# Editing an antibody against thioredoxin reductase

Target, thioredoxin reductase or a domain of it (residues unprefixed): MSKFGELIDVNIPVLLDFFAEESEPSKAMHDVLHDVAAALGDKAKVIKIDVEKNQELTEALRVKGLPTLIVYKDGEMKWRHTGTQDANTLISIIEEYL

Starting antibody Fv (prefixes H: for heavy and L: for light, each chain numbered sequentially): VH: EVQLVESGGGLIQPGGSLRLSCAASGLTISDYGMSWVRQAPGKGLEWVSVLKVSGSTKYAGSVKGRFTISRDNSKNTLYLQMNSLRAEDTAVYYCARRDPMNTFDVWGQGTTVTVSS VL: DIQMTQSPSSLSASVGDRVTITCRASQSVQRFLNWYQQKPGKAPKLLIYAADDLESGVPSRFSGSGSGTDFTLTISSLQPEDFATYYCQQHYMPPNYTFGPGTKVDIK

Here is the predicted structure of the unmutated complex.
Amino acid sequence: MSKFGELIDVNIPVLLDFFAEESEPSKAMHDVLHDVAAALGDKAKVIKIDVEKNQELTEALRVKGLPTLIVYKDGEMKWRHTGTQDANTLISIIEEYL
Amino acid sequence: EVQLVESGGGLIQPGGSLRLSCAASGLTISDYGMSWVRQAPGKGLEWVSVLKVSGSTKYAGSVKGRFTISRDNSKNTLYLQMNSLRAEDTAVYYCARRDPMNTFDVWGQGTTVTVSS
Amino acid sequence: DIQMTQSPSSLSASVGDRVTITCRASQSVQRFLNWYQQKPGKAPKLLIYAADDLESGVPSRFSGSGSGTDFTLTISSLQPEDFATYYCQQHYMPPNYTFGPGTKVDIK
């Protein structure tokens, strides 16, 4: 939890993608997140979180479906979505918090 | 097992100062956003302040410039320094942990501050 | 700053009644809306987060609904231990953590 608090409590947007190897929809987000990272560069952080390796965090954030996408800024949750999302929509959402 | 215990409340005259303490056990306070929330007699809950993991702080407008939130990580203790106290600051003051969902999921028992001539 | 209101401010109800409490935000808070229960002399307890998700250990007779500006807490069959004051709380926009004024639920 300490590293997570430090991760999200920054002054640029942080996009989290909760995924699992056995979830085809969550694996499909790989290319989407690559495009998001390429478009935003250093203006945002894009982080993938393997739910099997991060069980306590997954439970603390009440992640029930995959993928789950969350945007934080300044330690505050700004947006949350269960299910896939396209790159242009994610970029548009994150640009509101630049 | 997870506990927050407030102390330092009391009776003080207007214009006086008090420092509230919140001792934590079963959690490391530097891992979480920590807040003070107060409740005047017979009234509702009012958020007072937060100390974020980064060390940044936010205050309610009613206390900004008079109250200072801080922590001592070696003592695992959160503080609220209250200066220039007014009658309207009379309340029970709760210490609360903010989880990553931005809920207040752990609360202390509260400590009472009475500001009266 | 965002204004939070609750309706009604108080109500009287009997055990077994269906109770509905509303919360309104002056601007959209999306689904970043929590509900807390507080009994006299006790600290608040989280009931519902994210508008409609029950916190662990909360009885299923509690439910939440809404998004944006209008939110509802419902108790489907009021029990003796449910006589308390209920607060909504937004955590989306400044000042973060704004509470509603509360709704007191009393025994009839």
């Amino acid at each position: 939890m300490s590293k997570f608090g430090e991760l999200i409590d920054v002054n640029i947007p942080v996009l989290l993608d909760f995924f699992a190897e056995e979830s085809e929809p969550s694996k499909a987000m790989h290319d989407v997140l690559h495009d998001v990272a390429a478009a935003l560069g250093d203006k945002a952080k894009v982080i993938k979180i393997d739910v099997e390796k991060n069980q306590e965090l997954t439970e603390a954030l009440r992640v029930k479906g995959l993928p789950t996408l969350i945007v934080y800024k300044d330690g505050e949750m700004k947006w949350r979505h269960t299910g896939t999302q396209d790159a242009n929509t994610l970029i548009s959402i994150i640009e509101e918090y630049l | 097992e997870v506990q927050l215990v407030e102390s330092g409340g009391g009776l003080i005259q207007p214009g006086g100062s008090l420092r509230l303490s919140c001792a934590a056990s079963g959690l490391t306070i530097s891992d979480y956003g920590m807040s003070w929330v107060r409740q005047a007699p017979g009234k509702g809950l009012e958020w007072v302040s937060v100390l974020k993991v980064s060390g940044s702080t936010k205050y309610a407008g009613s206390v900004k410039g008079r109250f200072t939130i801080s922590r001592d990580n070696s003592k695992n203790t959160l503080y609220l320094q209250m200066n220039s106290l007014r009658a309207e600051d009379t309340a029970v003051y709760y210490c609360a942990r903010r989880d990553p969902m931005n809920t207040f999921d752990v609360w202390g028992q509260g400590t009472t501050v009475t500001v009266s001539s | 700053d965002i204004q939070m209101t609750q309706s009604p401010s108080s109500l009287s109800a009997s055990v077994g009644d269906r109770v509905t409490i509303t919360c309104r935000a002056s601007q959209s808070v999306q689904r970043f809306l929590n509900w807390y229960q507080q009994k006299p002399g006790k600290a608040p307890k989280l009931l519902i987060y994210a508008a409609d998700d029950l916190e662990s250990g909360v009885p299923s007779r509690f439910s939440g609904s809404g998004s944006g500006t209008d939110f509802t807490l419902t108790i489907s069959s009021l029990q003796p231990e449910d006589f308390a004051t209920y607060y909504c709380q937004q955590h989306y926009m400044p000042p973060n953590y704004t509470f509603g004024p509360g709704t007191k639920v009393d025994i009839k």

All structures here are computed models, and the binding outcomes are predicted from them rather than measured.

Step 1. Problem: In CDR-H2, H:S54 hydrogen-bonds to D9; in CDR-H3, H:N102 bonds to the M77 backbone. What is the expected binding outcome of H:S54F+H:N102Q relative to the start? Solution: Likely improved, so this becomes the working design. H:F54 trades hydrogen bonds for packing against E6 and D9, while H:Q102 keeps its bond and also rests against M77. Broader contact may explain the gain, but neither edit can be credited alone.

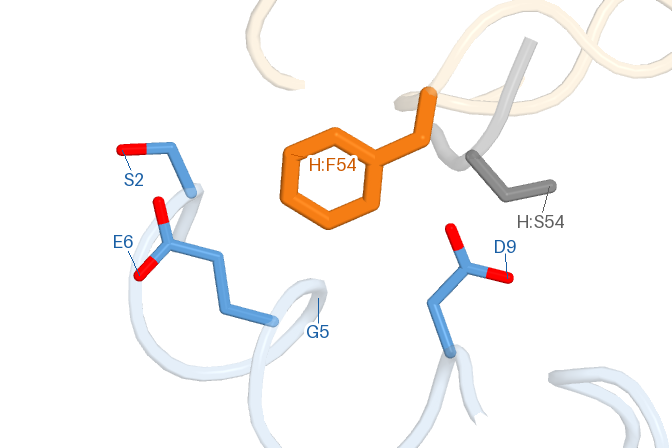
H:S54F beside target S2, G5, E6 and D9, with the old side chain gray, the new one orange and target residues blue. Throughout, dashed lines are the polar contacts of just the one model drawn; a bond that most other predictions lack is treated as absent in the text.

Step 2. Problem: H:P100 in CDR-H3 lies against M1, A60 and L61. Can H:P100L out-bind the working design in the model? Solution: Yes, it is predicted to, and the edit is kept. Leucine retains those partners and reaches F4, probably filling this hydrophobic patch more fully than proline's compact ring.

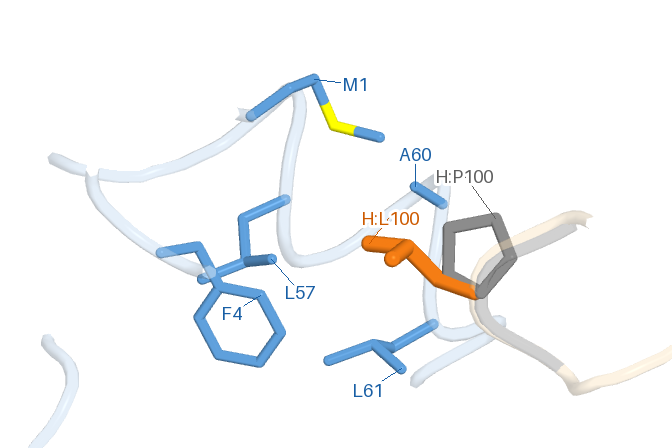
H:P100L with target M1, F4, L57, A60 and L61.

Step 3. Problem: L:M93 in CDR-L3 has no stable target contact. Is L:M93S predicted to be a poorer binder than the working design? Solution: No, an equivalent one, and methionine stays. Serine makes no lasting contact either, which presumably explains the indifference.

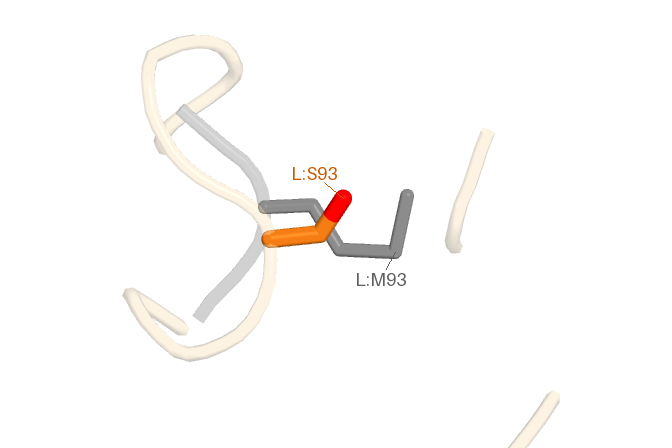
L:M93S, with no target residue near enough to draw.

Step 4. Problem: Framework residue L:Y49 packs against and hydrogen-bonds to R62, while L:Y97 in CDR-L3 bonds to E76. Is predicted binding better, worse or the same with L:Y49H+L:Y97V? Solution: Worse, so both are discarded. Histidine preserves both R62 interactions, but valine loses E76, and H:L100 leaves A60. Removing the large ring at L:97 is a plausible cause, though it is not tested alone.

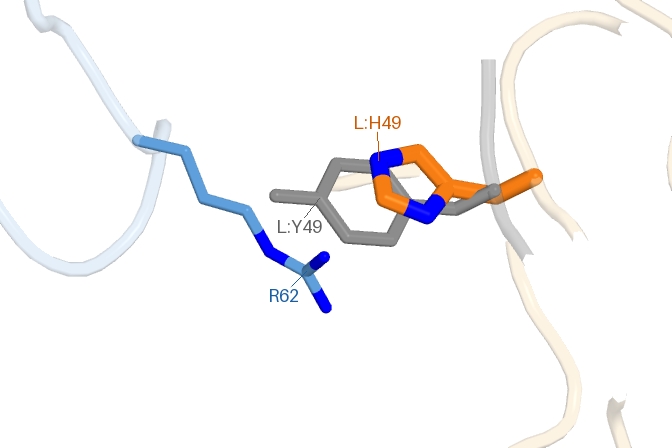
L:Y49H beside target R62.

Step 5. Problem: L:Y92 in CDR-L3 lies against K78, bonds to it through the backbone, and hydrogen-bonds to target Y97. What is L:Y92K likely to do to binding? Solution: Likely nothing, and the working design stands. Lysine keeps the hydrogen bonds and adds one to the K78 backbone, perhaps offsetting the lost packing and the loss of L:Q30's bond to that backbone.

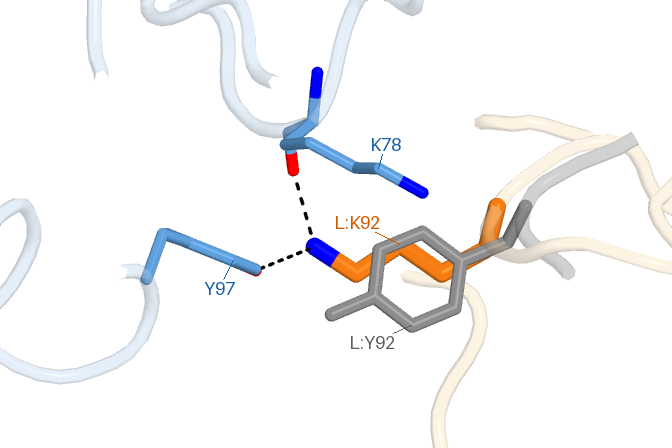
L:Y92K with target K78 and Y97.

Step 6. Problem: H:L100 touches M1, F4, A60 and L61, and L:Y49 holds R62. What binding outcome is expected from H:L100I+L:Y49W? Solution: Likely much impaired; neither is kept. Isoleucine loses M1, tryptophan touches R62 without a hydrogen bond, and L:Y92 stops packing against K78. Isoleucine's branch near the backbone or tryptophan's bulk could each spoil the fit.

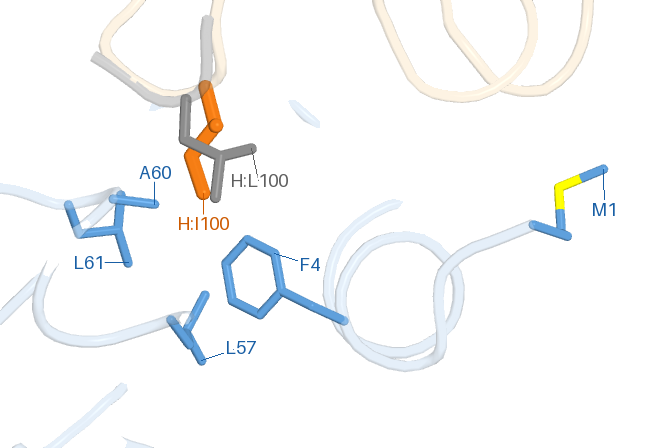
H:L100I among target M1, F4, L57, A60 and L61.

Step 7. Problem: H:D31 in CDR-H1 touches M1, and L:F32 in CDR-L1 lies across M77, K78 and W79. Can H:D31G+L:F32Y beat the working design's predicted binding? Solution: No, it falls far short and is dropped. The model cannot place this complex reliably, so no contacts explain the result. A buried hydroxyl or a floppier loop is only a guess.

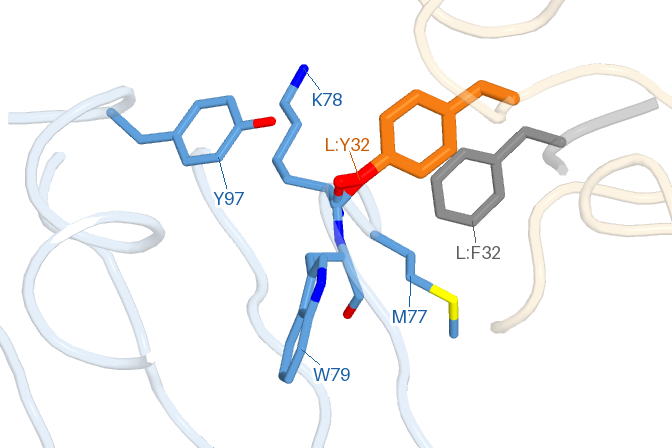
L:F32Y with target M77, K78, W79 and Y97.

Step 8. Problem: H:M101 in CDR-H3 rests against L61, R62 and R80, and L:P94 in CDR-L3 touches E76. Is H:M101Q+L:P94M predicted to be a poorer binder? Solution: Yes, much poorer, and it is rejected. Glutamine keeps L61 and R62 and hydrogen-bonds to R80, while L:M94 still meets E76. Elsewhere, H:L100 and L:Y92 lose packing. Burying a polar amide may be costly, as may removing proline's restraint on the loop.

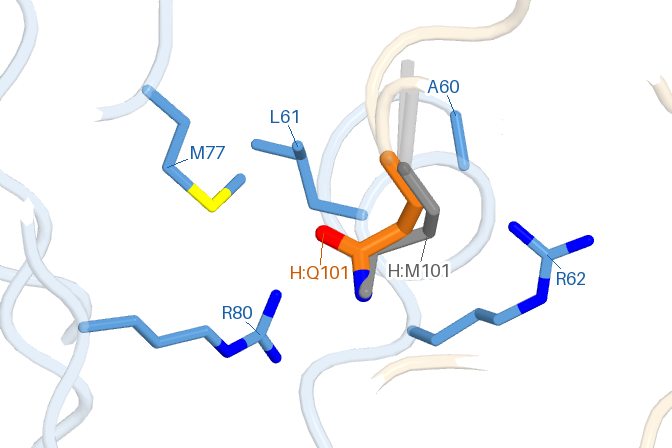
H:M101Q amid target A60, L61, R62, M77 and R80.

Step 9. Problem: H:T103 in CDR-H3 makes no persistent target contact. Does H:T103F leave predicted binding better, worse or the same? Solution: Far worse, so threonine remains. The ring reaches R62, but L:Y92 loses its packing and backbone bond with K78. The added bulk probably shifts the interface, so a new contact costs established ones.

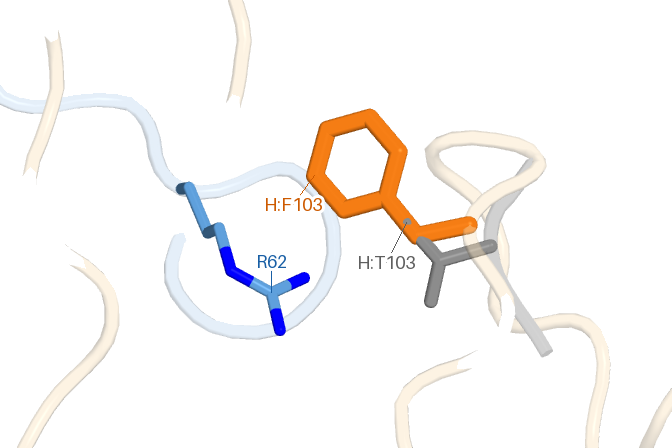
H:T103F beside target R62.

Step 10. Problem: H:F54 covers G5, E6 and D9, while L:F32 spans M77 to W79. What is H:F54L+L:F32G likely to do to binding? Solution: Likely diminish it greatly, so both are set aside. Leucine retains E6 and D9, but glycine gives up all steady contact with the target strand. That vacated surface is the likelier cause, although the edits are not separated.

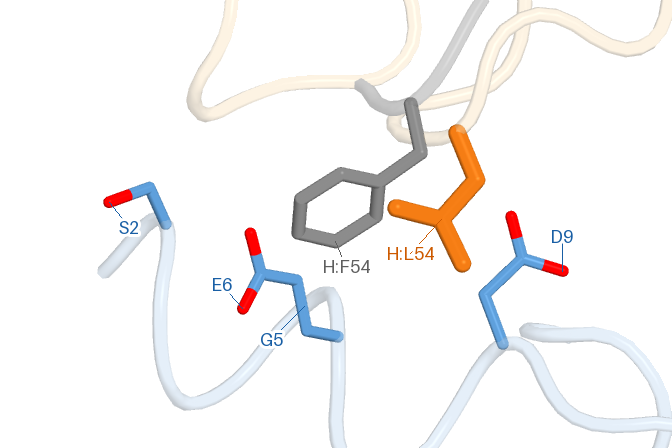
H:F54L near target S2, G5, E6 and D9.

Step 11. Problem: L:Y92 contacts K78 and target Y97, and L:Y97 hydrogen-bonds to E76. What binding outcome is expected from L:Y92L+L:Y97W? Solution: Likely improved, and both join the working design. Leucine keeps the K78 packing and backbone bond, while tryptophan only grazes E76. Both tyrosines' side-chain hydrogen bonds disappear, so the contacts do not explain the gain. The pair may shape CDR-L3 more favorably.

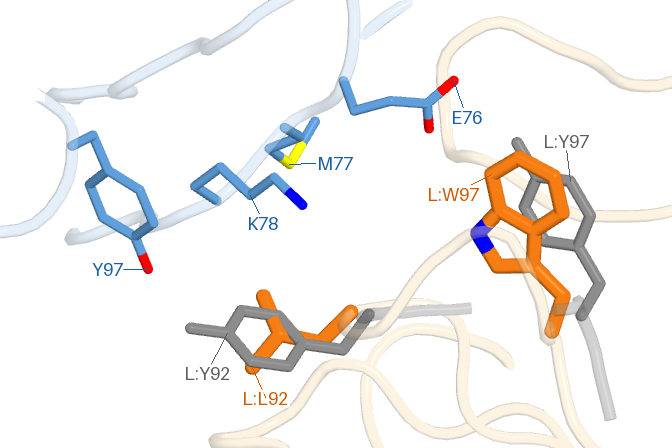
L:Y92L+L:Y97W with target E76, M77, K78 and Y97.

Step 12. Problem: L:L92 now lies against K78 and bonds to it through the backbone. Can L:L92K out-bind the working design in the model? Solution: No, it is predicted to fall short, so leucine stays. Lysine bonds to target Y97 and the K78 backbone but loses the packing, and L:Q30 and H:L100 each lose a contact. Lysine matches tyrosine in step 5 yet trails leucine here, suggesting that leucine's nonpolar fit helps, at least alongside L:W97.

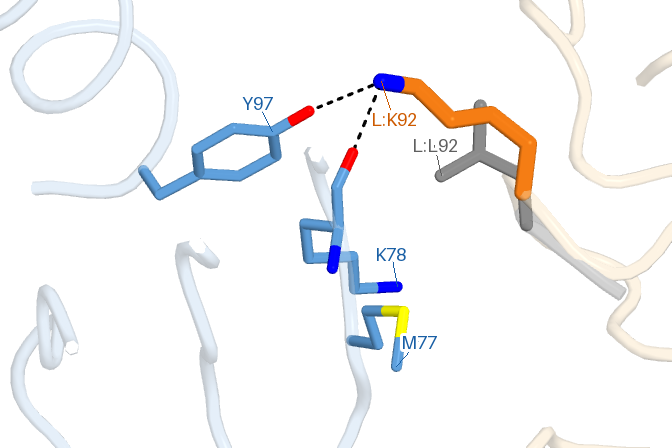
L:L92K with target M77, K78 and Y97.

Step 13. Problem: H:D31 now just brushes M1, and L:Y49 packs against and bonds to R62. Is H:D31N+L:Y49R predicted to bind more poorly? Solution: No, about equally, and it is not adopted. Asparagine remains peripheral. Arginine lies against R62 despite their like charges, and R62 switches its salt bridge from L:E55 to L:D53. These nearby acids may cushion the repulsion.

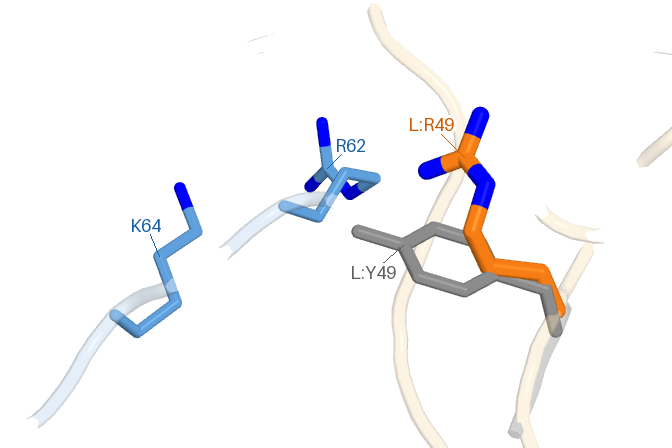
L:Y49R near target R62 and K64.

Step 14. Problem: H:K52 in CDR-H2 forms a salt bridge with E76 and bonds to the D74 backbone, while H:T103 has no steady partner. Is H:K52H+H:T103F predicted to be better, worse or the same? Solution: Far worse, and it is discarded. Histidine hydrogen-bonds to E76 but loses the salt bridge and D74, and phenylalanine again meets R62. H:T103F is already damaging alone in step 9, so histidine's share is unclear.

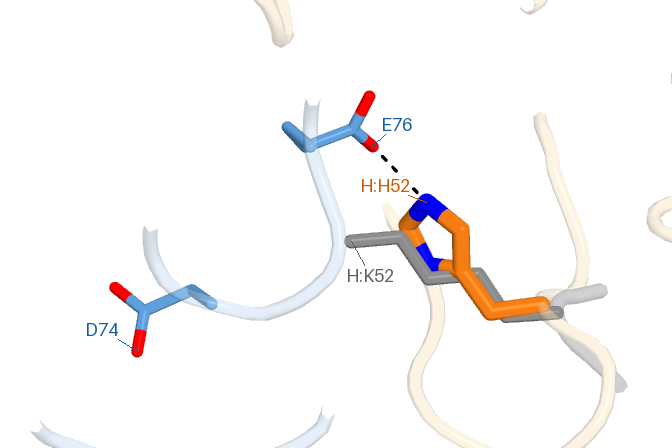
H:K52H with target D74 and E76.

Step 15. Problem: H:F54 rests on G5, E6 and D9. What is H:F54K likely to do to binding? Solution: Likely nothing, so phenylalanine stays. Lysine gives up G5 and E6 but packs against D9 and bonds to its backbone. This acidic patch appears to accept polar contact in place of a ring.

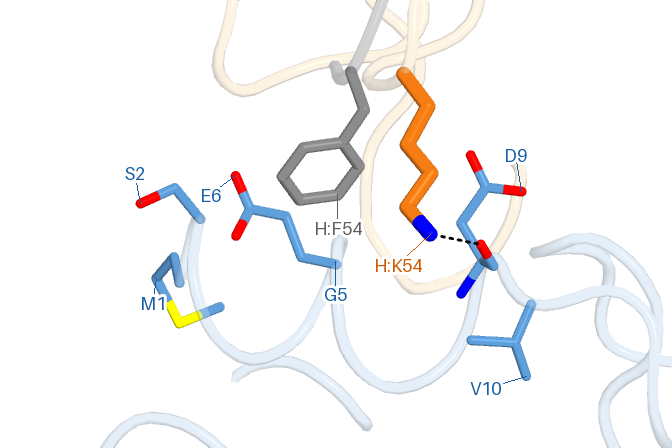
H:F54K near target M1, S2, G5, E6, D9 and V10.

Step 16. Problem: H:R98 in CDR-H3 forms a salt bridge with E76. What binding outcome is expected from H:R98Y? Solution: Likely comparable, and arginine is retained. Tyrosine has no stable target contact, but E76 gains a salt bridge from H:K58 and a hydrogen bond from L:N96, which probably compensate.

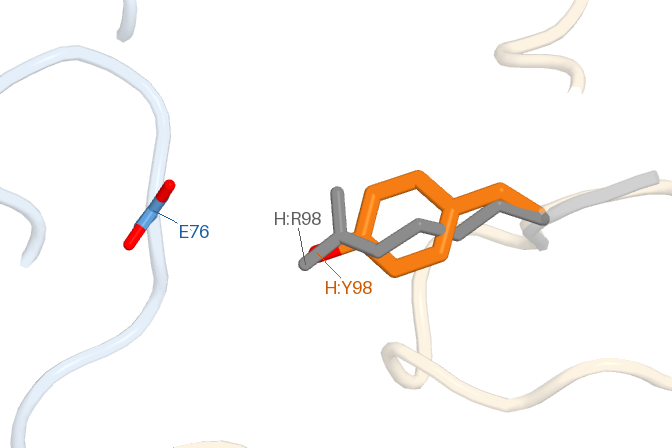
H:R98Y beside target E76.

Step 17. Problem: L:Q30 in CDR-L1 bonds to the K78 backbone and touches W79. Can L:Q30R surpass the working design's predicted binding? Solution: No, it ties and is not kept. Arginine preserves both contacts, adding a salt bridge to target E96 and a hydrogen bond to target Y97. The cost of shedding water and immobilizing a long side chain may cancel their benefit.

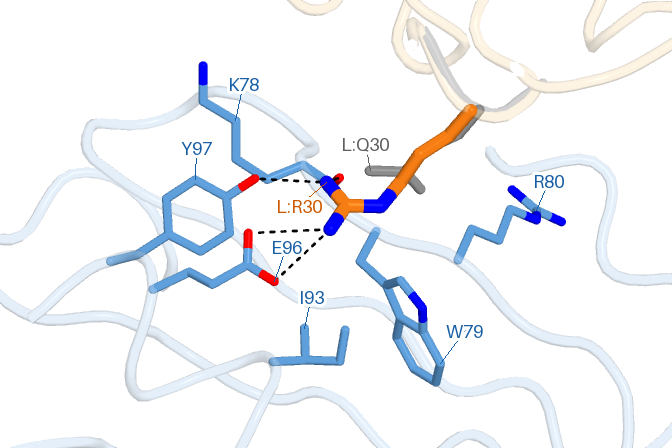
L:Q30R with target K78, W79, R80, I93, E96 and Y97.

The best design comes from step 11 and carries H:S54F+H:P100L+H:N102Q+L:Y92L+L:Y97W. It has a confidently modelled interface and is predicted to bind far better than the start.

Final sequences: VH: EVQLVESGGGLIQPGGSLRLSCAASGLTISDYGMSWVRQAPGKGLEWVSVLKVFGSTKYAGSVKGRFTISRDNSKNTLYLQMNSLRAEDTAVYYCARRDLMQTFDVWGQGTTVTVSS VL: DIQMTQSPSSLSASVGDRVTITCRASQSVQRFLNWYQQKPGKAPKLLIYAADDLESGVPSRFSGSGSGTDFTLTISSLQPEDFATYYCQQHLMPPNWTFGPGTKVDIK

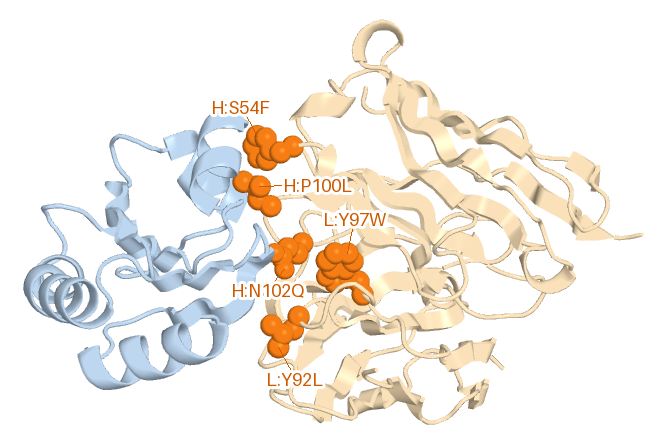
The whole final complex, with the target pale blue, the binder pale orange and side chains that differ from the start as orange spheres.

Against this target, the predictions favor well-fitted nonpolar contact in two places. The patch of M1, F4, A60 and L61 prefers leucine to proline at H:100, with H:M101 packing alongside. The strand from M77 to W79 is covered by the ring of L:F32 and by leucine at L:92, favored together with L:W97, while H:Q102 and L:Q30 bond to its backbone.

Charged target residues allow more choice. E76 suits positive partners such as H:K52 and H:R98, though the latter is replaceable. R62 pairs with L:Y49 and a nearby acid such as L:E55, and the D9 patch accepts phenylalanine or lysine at H:54.

The predictions argue most clearly against phenylalanine at H:103 and against exchanging leucine for lysine at L:92. Edits at L:F32, H:L100 and H:M101, and valine at L:97, also warrant caution, although they fare badly only in paired tests. Extra hydrogen bonds or salt bridges do not by themselves improve predicted binding.